# A minibinder for arsenate reductase

The surface of arsenate reductase covered by this binder runs from a loop bearing a histidine and a cysteine onto the neighbouring helix, with several arginines on loops nearby. The binder, 68 residues long, met it with beta strands, loops and a helix of its own. Nothing was measured at the bench: the structures and the outcomes alike were computed.

The target's sequence: MSTLTLLHNPHCPTSVHALDALQHAGHEVTVRKYLLVAERLSEAEVRSLAERLQGDPPDALIRRDKKYKELGLDADGLDIDAVVAILVEHPALLQRPILDDGTAVMIGRPRTRAAEWAQTGRVS

The starting binder's sequence: QKLKLRFVKAKFFESDGEKYLVVVYQAKKHTYYYSFYFVDEKGNLEPLHKLIKADSEKEIWEKIEENQ

A model of the two together, with the target as the first chain:
Amino acid sequence: MSTLTLLHNPHCPTSVHALDALQHAGHEVTVRKYLLVAERLSEAEVRSLAERLQGDPPDALIRRDKKYKELGLDADGLDIDAVVAILVEHPALLQRPILDDGTAVMIGRPRTRAAEWAQTGRVS
Amino acid sequence: QKLKLRFVKAKFFESDGEKYLVVVYQAKKHTYYYSFYFVDEKGNLEPLHKLIKADSEKEIWEKIEENQ
């Protein structure tokens, strides 16, 4: 029996939209608010996300936004070790939402990915 | 009990190449709520049906800035 975990940022409208779509479609969703200290991802959990990620390269897990640039994290072609190190130190750089069905992991961007998953119940 | 909300402010913003509207309400002196609307390519508003609690208006704008 697999359950869906949503790695969720309640202040991110794309993440809010995904949760809304999943709940309105009737899915049982475990919400992980990964920015809360009590719900932070461990090194092992981040590595597992990167290894199970479908449809994107592992470095897509990093938001390359204003904060990323301000931290001077401007390296090309990040490998999984680098992705893990960055996201453990800077959890706010984790791309969101993330859908995890226990086997496969999907970044819920563009916005329509999570909407499509809500209809089909499948990551892959 | 019904949640009684006073409109405070609404503001358009962009996040990850998408356009949104945030609407801020106040329930009590230290209790705020906000919600998002998605703005589609035609300019129509789609409510996202989540009301998010915050302790101050300042906190909301700080969070919105972090997501731009």

Each round made one or two replacements in the current lead, the best design up to that point.

## The strands and loops over the target's histidine loop

The first round put threonine in place of Tyr34, a third-strand residue that hydrogen-bonded to the target's His11. This tended to worsen predicted binding. No reliable pose emerged, and threonine may simply have been too short to reach the histidine.

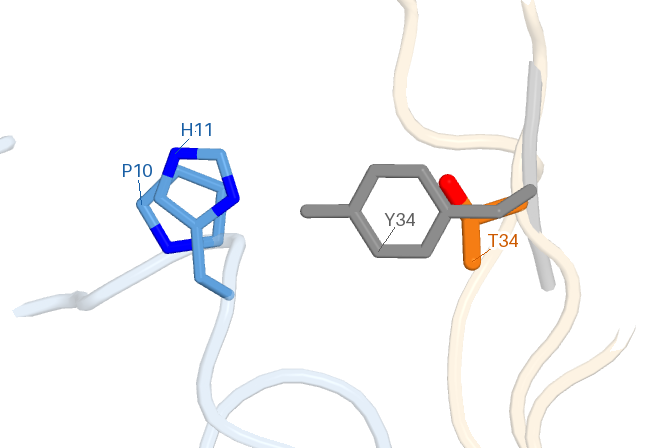
Threonine in place of Tyr34, laid onto the earlier pose near Pro10 and His11, with the old side chain gray, the new one orange and the target's residues blue. These views use one predicted model apiece and draw its polar contacts as dashes; the description keeps to bonds found in a majority of the models.

Next came methionine in place of Ile52, on the fifth strand, which only grazed the target's Pro10, His11 and Val16. The mutant was predicted to bind far less avidly than the current lead. Its placement was uncertain, and such light contacts hardly explained the loss. Perhaps branched isoleucine supported the strand better than flexible methionine.

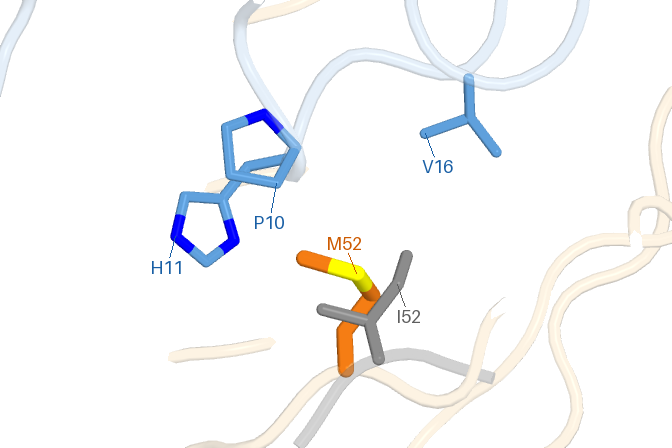
Methionine in place of Ile52, with the target's Pro10, His11 and Val16.

Round three combined alanine in place of His49 with threonine in place of Asn67. His49, in a loop, hydrogen-bonded to the target's Asp20. Asn67, on the helix, packed against the target's Cys12 and hydrogen-bonded to Arg96 and the backbone of His11. Against the target, this form performed far worse in the prediction. It found no convincing pose. Losing the asparagine's bridging amide was a plausible cause, though neither replacement was tried alone.

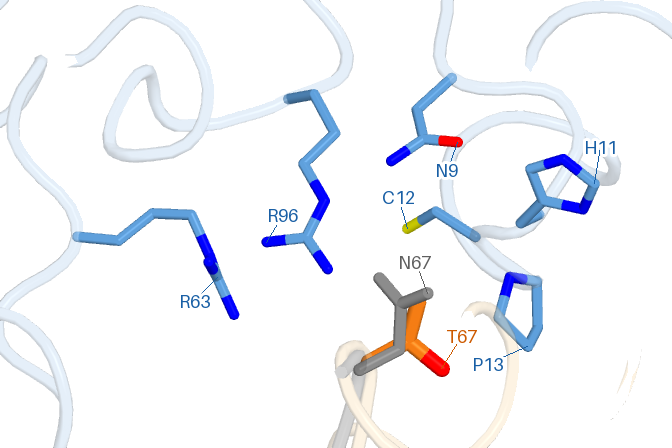
Threonine in place of Asn67, with target residues including His11, Cys12 and Arg96.

On the third strand, tryptophan in place of Tyr34 was paired with glutamate in place of Phe38. The old residues had met the target's His11 and Arg111, respectively. Bearing both, the binder was expected to bind less strongly. The model could not place it with confidence. Glutamate can pair with arginine, but it lacks a flat face to pack against one, and the bulky tryptophan could equally have been responsible.

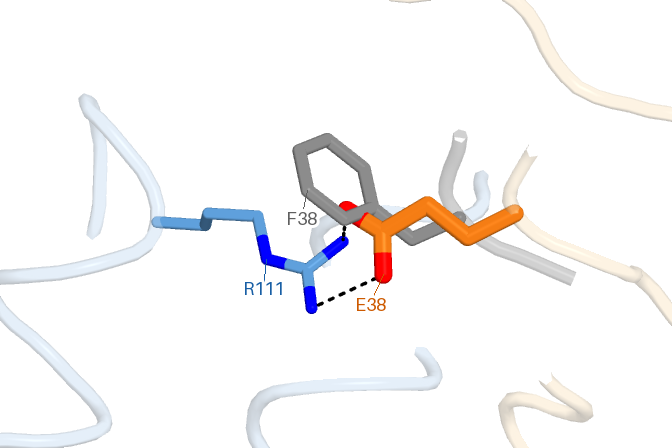
Glutamate in place of Phe38, with the target's Arg111.

## The loop and helix flanking the sheet

Round five put glutamate in place of Leu48, a loop residue resting on the target's Val16 and His17, and tyrosine in place of Lys63, which lay against the target's His11 from the helix. The variant's predicted grip was tighter than before, and it became the current lead.

Tyr63 still packed against His11, while Glu48 made no lasting contact. The pose shifted, and the binder's Asp16 traded its salt bridge with the target's Arg109 for bridges to Arg63 and Arg96 and a hydrogen bond to Gln95. The binder's Tyr34 and Phe36 let go of His11. The gain may have come from this seating among the arginines, but it belonged to the pair of replacements.

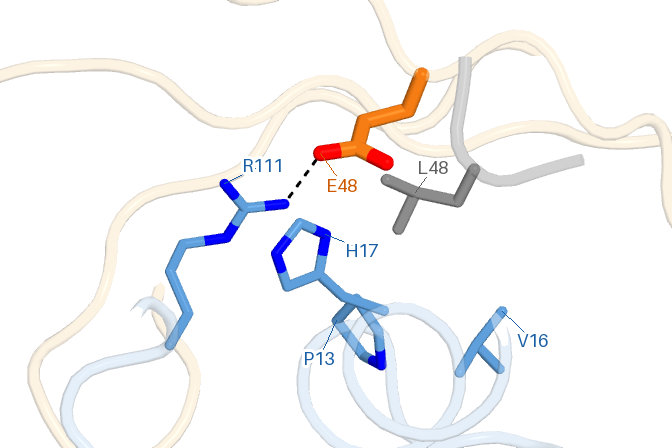
Glutamate in place of Leu48, with the target's Pro13, Val16, His17 and Arg111.

## The sheet around the target's Pro13

Consider next alanine in place of Val22, a second-strand residue with no regular target contact, together with tyrosine in place of Phe36, which sat on the target's Pro13 from the third strand. The pair tended to weaken modelled binding. Tyr36 kept Pro13, packed against His11 and hydrogen-bonded to its backbone. Elsewhere, however, the binder's Asp16 and Tyr20 lost hydrogen bonds to the target's Gln95 and Arg111, which may have offset that addition.

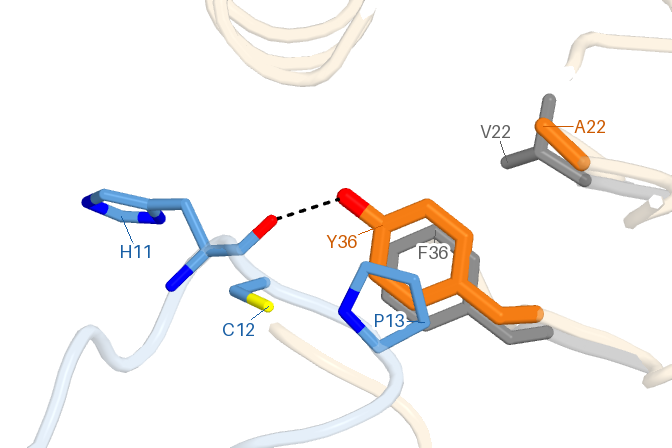
Tyrosine in place of Phe36 and alanine in place of Val22, with the target's His11, Cys12 and Pro13.

Round seven tried alanine in place of Val22 alone, still away from the target. This mutant was expected to bind less avidly than the current lead. Alanine made no steady contact either, and Tyr20 again lost the target's Arg111. Valine favors beta strands, so it probably helped hold the sheet in shape, and its removal could account for the previous result too.

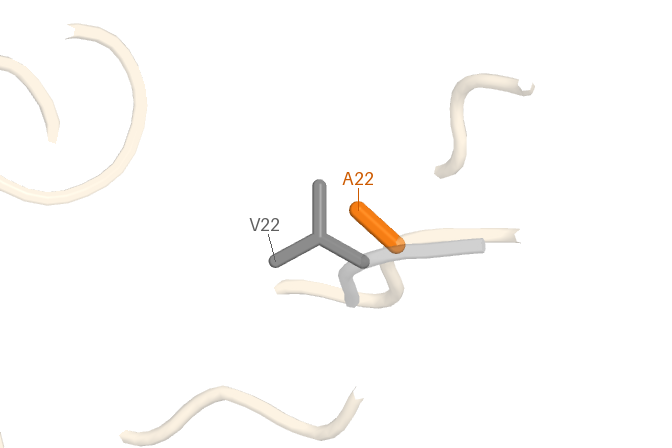
Alanine in place of Val22, with no target residue close enough to be drawn.

Then came lysine in place of Phe13, the first-strand ring lying on the target's Pro13. This form's computed performance was far worse than the current lead's. Lysine found no stable partner, the pose moved, and the binder's Asp16 lost the target's Arg63 and Gln95. Aromatic rings stack well on proline, and a flexible cation was probably a poor substitute, especially near so many arginines.

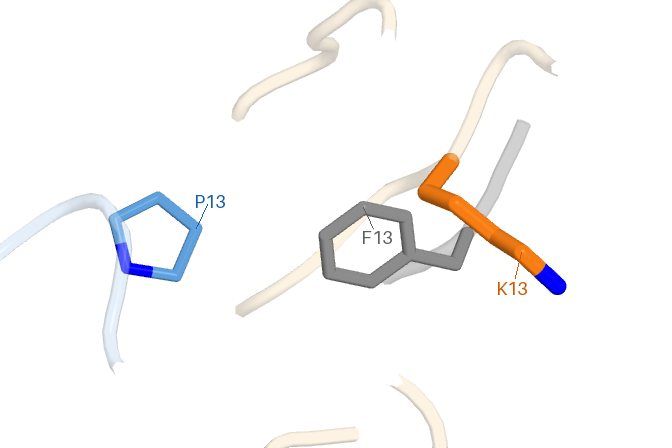
Lysine in place of Phe13, with the target's Pro13.

## Contacts with the target's helix and arginines

Round nine put aspartate in place of Lys50, a loop residue with no persistent target contact in the current lead. With this replacement, the binder was predicted to bind less strongly. The new carboxylate lay close to the target's Asp20, suggesting repulsion between like charges.

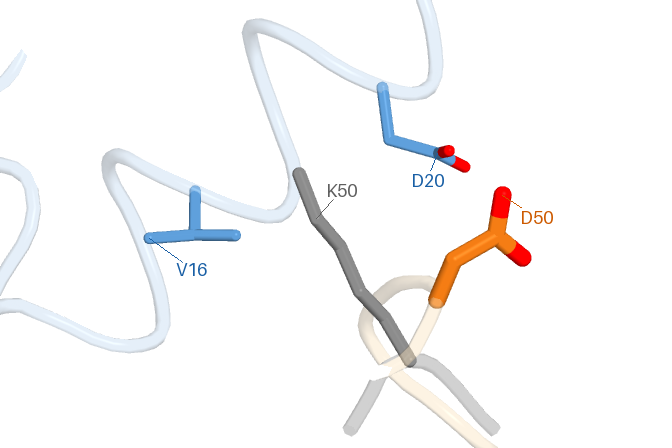
Aspartate in place of Lys50, with the target's Val16 and Asp20.

Alanine in place of Val22, which stood clear of the target, was next joined by tryptophan in place of Phe38, which packed against the target's Arg111. The modelled grip was looser than before. Trp38 kept the arginine contact. Since the alanine had been unfavorable by itself, this said little about tryptophan.

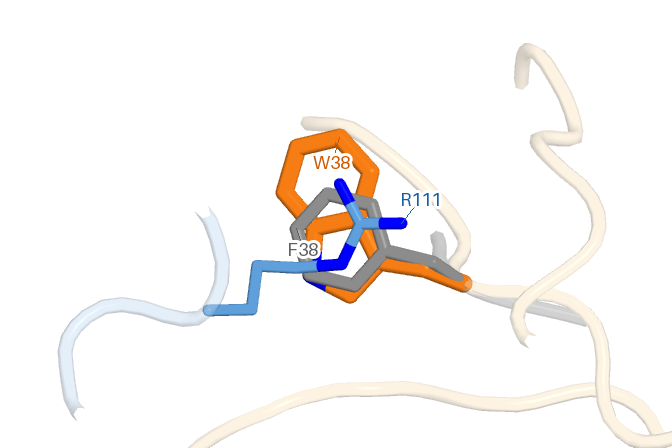
Tryptophan in place of Phe38, with the target's Arg111.

Take now glutamate in place of Asp16, along with tryptophan in place of Phe38, the neighbour of the target's Arg111. From its loop, Asp16 formed salt bridges with the target's Arg63 and Arg96, hydrogen-bonded to Gln95 and packed against Arg109. Predicted binding fell sharply. Yet Glu16 bridged to all those arginines and kept Gln95, and Trp38 kept Arg111. The binder's Glu18, meanwhile, lost the target's Thr14, Arg109 and Arg111. The longer acid may have displaced its loop, but the contacts did not settle the cause.

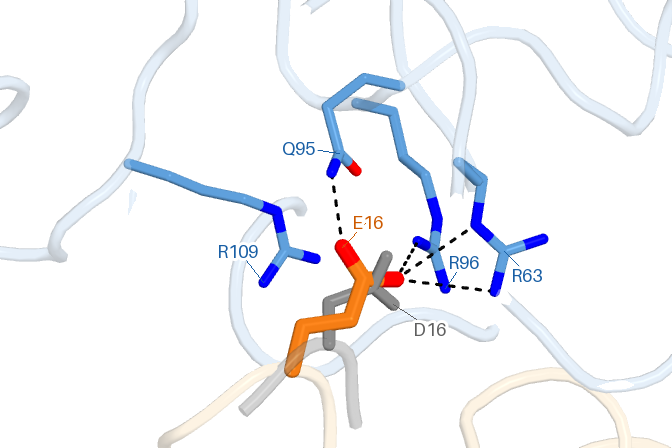
Glutamate in place of Asp16, with the target's Arg63, Gln95, Arg96 and Arg109.

Round twelve put serine in place of His49, a loop residue that by then had no steady partner on the target. The mutant was predicted to bind far more avidly, and it became the current lead. Serine only brushed the target's Val16 and Asp20. However, the adjacent Glu48 now packed against the target's Pro13 and His17, and Asp16 regained its salt bridge to Arg109, although Glu18 lost contacts. The smaller side chain probably let the loop settle against the target's helix.

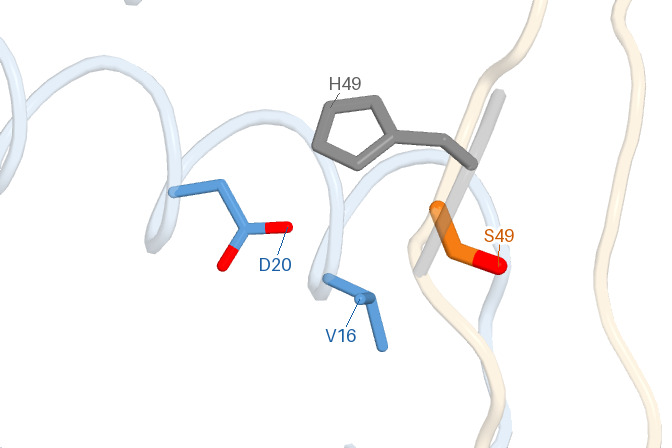
Serine in place of His49, with the old binder laid onto the new pose beside the target's Val16 and Asp20.

Lysine in place of Glu48 was then tried with leucine in place of Gln68. Besides its packing on the target's Pro13 and His17, Glu48 formed a salt bridge with Arg111. Gln68, at the binder's end, made a backbone-to-backbone hydrogen bond with the target's Lys66. Against the target, this form fared far worse in the model. No dependable pose was found. Charge reversal beside Arg111 seemed the likelier cause, since leucine could in principle keep a backbone bond.

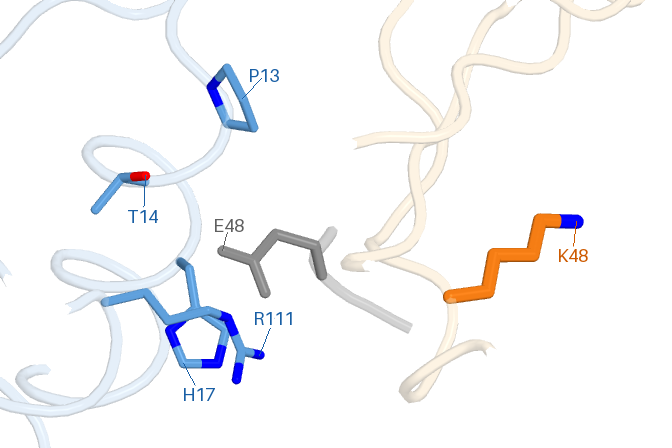
Lysine in place of Glu48, laid onto the earlier pose near the target's Pro13, Thr14, His17 and Arg111.

## The sheet and the loops at its edges

Round fourteen paired leucine in place of Glu18, a second-strand residue just grazing the target's Pro110, with tyrosine in place of Phe36, which rested on the target's Pro13. Carrying both, the binder was expected to bind much less strongly. Its position could not be established. Removing an acid near the target's arginines may have been costly, though the leucine was never tested alone.

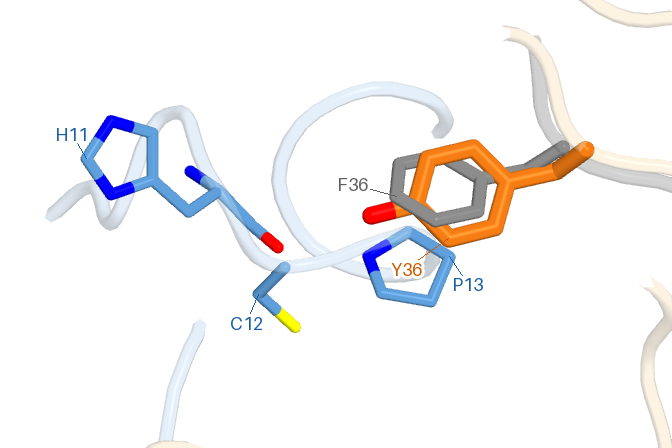
Tyrosine in place of Phe36, laid onto the earlier pose near the target's His11, Cys12 and Pro13.

Glycine in place of Ser15 came with lysine in place of Glu48. Ser15, on the first strand, lightly touched the target's Arg63, Arg96 and Arg109, while Glu48 engaged Pro13, His17 and Arg111. The computed grip was far looser than before. Gly15 barely reached Arg109, Lys48 held nothing, and in the shifted pose the binder's Phe13 left the target's Pro13. Glycine may have loosened the strand, but a second large loss involving Lys48 cast suspicion on its positive charge.

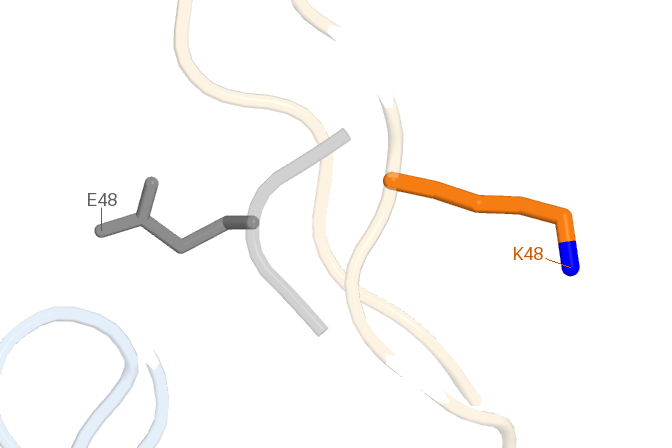
Lysine in place of Glu48, with the old binder laid onto the new pose and no target residue close enough to be drawn.

Consider then tyrosine in place of Phe36 together with tryptophan in place of Phe38, the third-strand rings lying on the target's Pro13 and Arg111. This combination tended to improve predicted binding and became the current lead. Tyr36 retained Pro13 and added a hydrogen bond to the backbone of the target's His11, while Trp38 offered Arg111 a broader aromatic face. Either or both may have helped. Their earlier setbacks had all involved other replacements, and so had not shown either ring to be unsuitable.

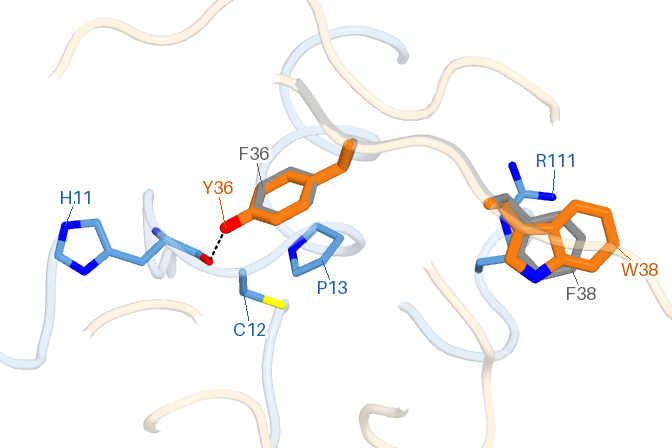
Tyrosine in place of Phe36 and tryptophan in place of Phe38, with the target's His11, Cys12, Pro13 and Arg111.

Round seventeen put phenylalanine in place of Trp38, against the target's Arg111, and tyrosine in place of Lys50, which just reached the target's Asp20. The mutant was predicted to bind far less avidly than the current lead. Phe38 still packed against Arg111, and Tyr50 both packed against and hydrogen-bonded to the target's His24, so the contacts alone did not explain the drop. The smaller ring, or the missing positive charge near Asp20, may have mattered.

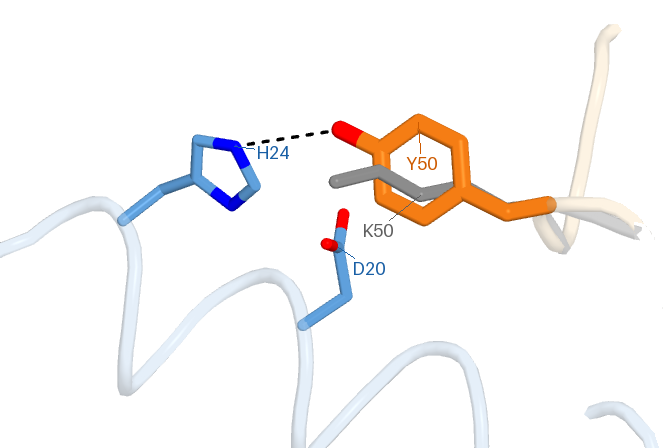
Tyrosine in place of Lys50, with the target's Asp20 and His24.

## The acidic loop residues and the binder's helix

Asparagine in place of Asp16 was combined with serine in place of Tyr63. Asp16 engaged the target's Arg63, Gln95, Arg96 and Arg109, and the binder's Tyr63 lay against the target's His11. This form was computed to perform far worse against the target. No trustworthy pose remained. A neutral amide cannot form salt bridges and serine offers little packing surface, so either replacement could have removed an anchor.

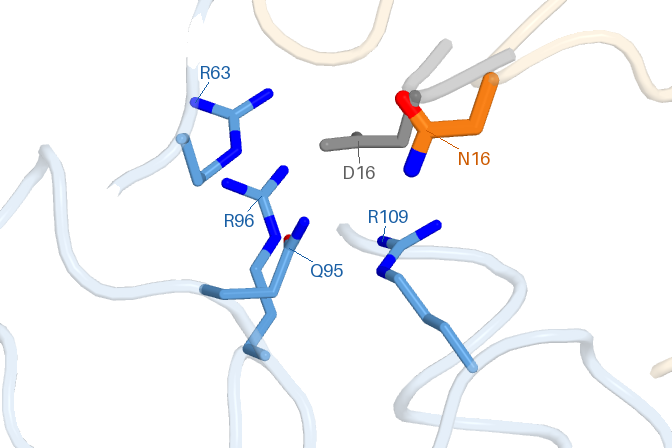
Asparagine in place of Asp16, with the target's Arg63, Gln95, Arg96 and Arg109.

Round nineteen put tryptophan in place of Glu48 and glutamine in place of Tyr63. Glu48 packed against the target's Pro13 and His17, hydrogen-bonded to His17 and bridged to Arg111, while Tyr63 covered His11. Bearing these replacements, the binder was predicted to bind far less strongly. Gln63 stayed on His11, but Trp48 merely skimmed the target's Asp20. The pose shifted, pulling the binder's Phe13 off Pro13 and its Asp16 away from Arg63 and Gln95. The bulky, uncharged ring probably could not do the glutamate's job, although the glutamine may have contributed.

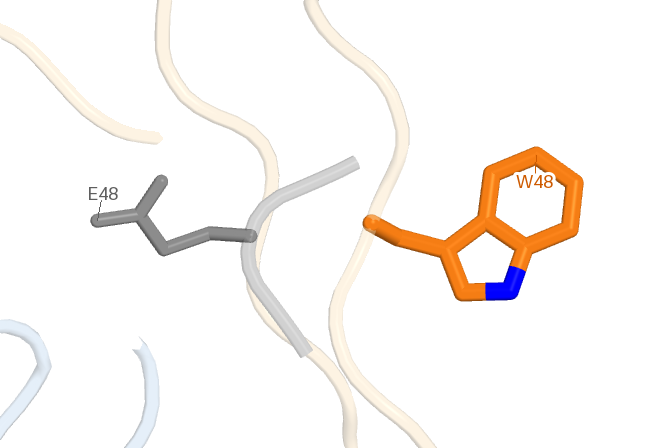
Tryptophan in place of Glu48, with the old binder laid onto the new pose and no target residue close enough to be drawn.

## The interface as a whole

The best design overall came from round sixteen. It carried tyrosine in place of Phe36, tryptophan in place of Phe38, glutamate in place of Leu48, serine in place of His49 and tyrosine in place of Lys63. Its interface was modelled with confidence, and its predicted binding was far better than the starting binder's.

Its sequence: QKLKLRFVKAKFFESDGEKYLVVVYQAKKHTYYYSYYWVDEKGNLEPESKLIKADSEKEIWEYIEENQ

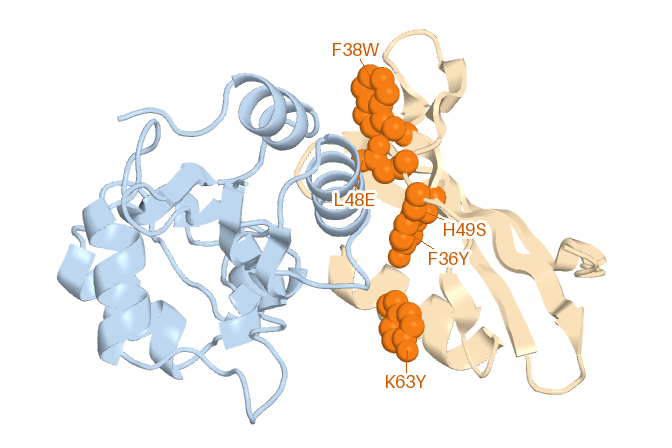
The whole final complex, with the target pale blue, the binder pale orange and the side chains that differ from the start as orange spheres.

The predictions favored aromatic rings over the target's histidine loop and the start of its helix: the binder's Phe13, Tyr20 and Tyr36 on Pro13, and its Tyr63 on His11. Hydroxyl and amide groups added hydrogen bonds, with the binder's Tyr36 and Asn67 reaching the backbone of the target's His11, and Asn67 also reaching Arg96.

Facing the target's arginines, they favored well-placed acids. The binder's short Asp16 sat among Arg63, Arg96 and Arg109, while its Glu46 and Glu48 paired with Arg111 alongside the broad ring of Trp38. Behind these contacts, they favored a small serine at binder position 49 and branched residues at 22 and 52.

The predictions argued against lysine at binder position 13, aspartate at 50 beside the target's Asp20, threonine at 34, alanine at 22 and methionine at 52. With less certainty, because these came only in pairs, they also argued against lengthening or neutralizing the binder's Asp16, and against a positive or bulky side chain at position 48.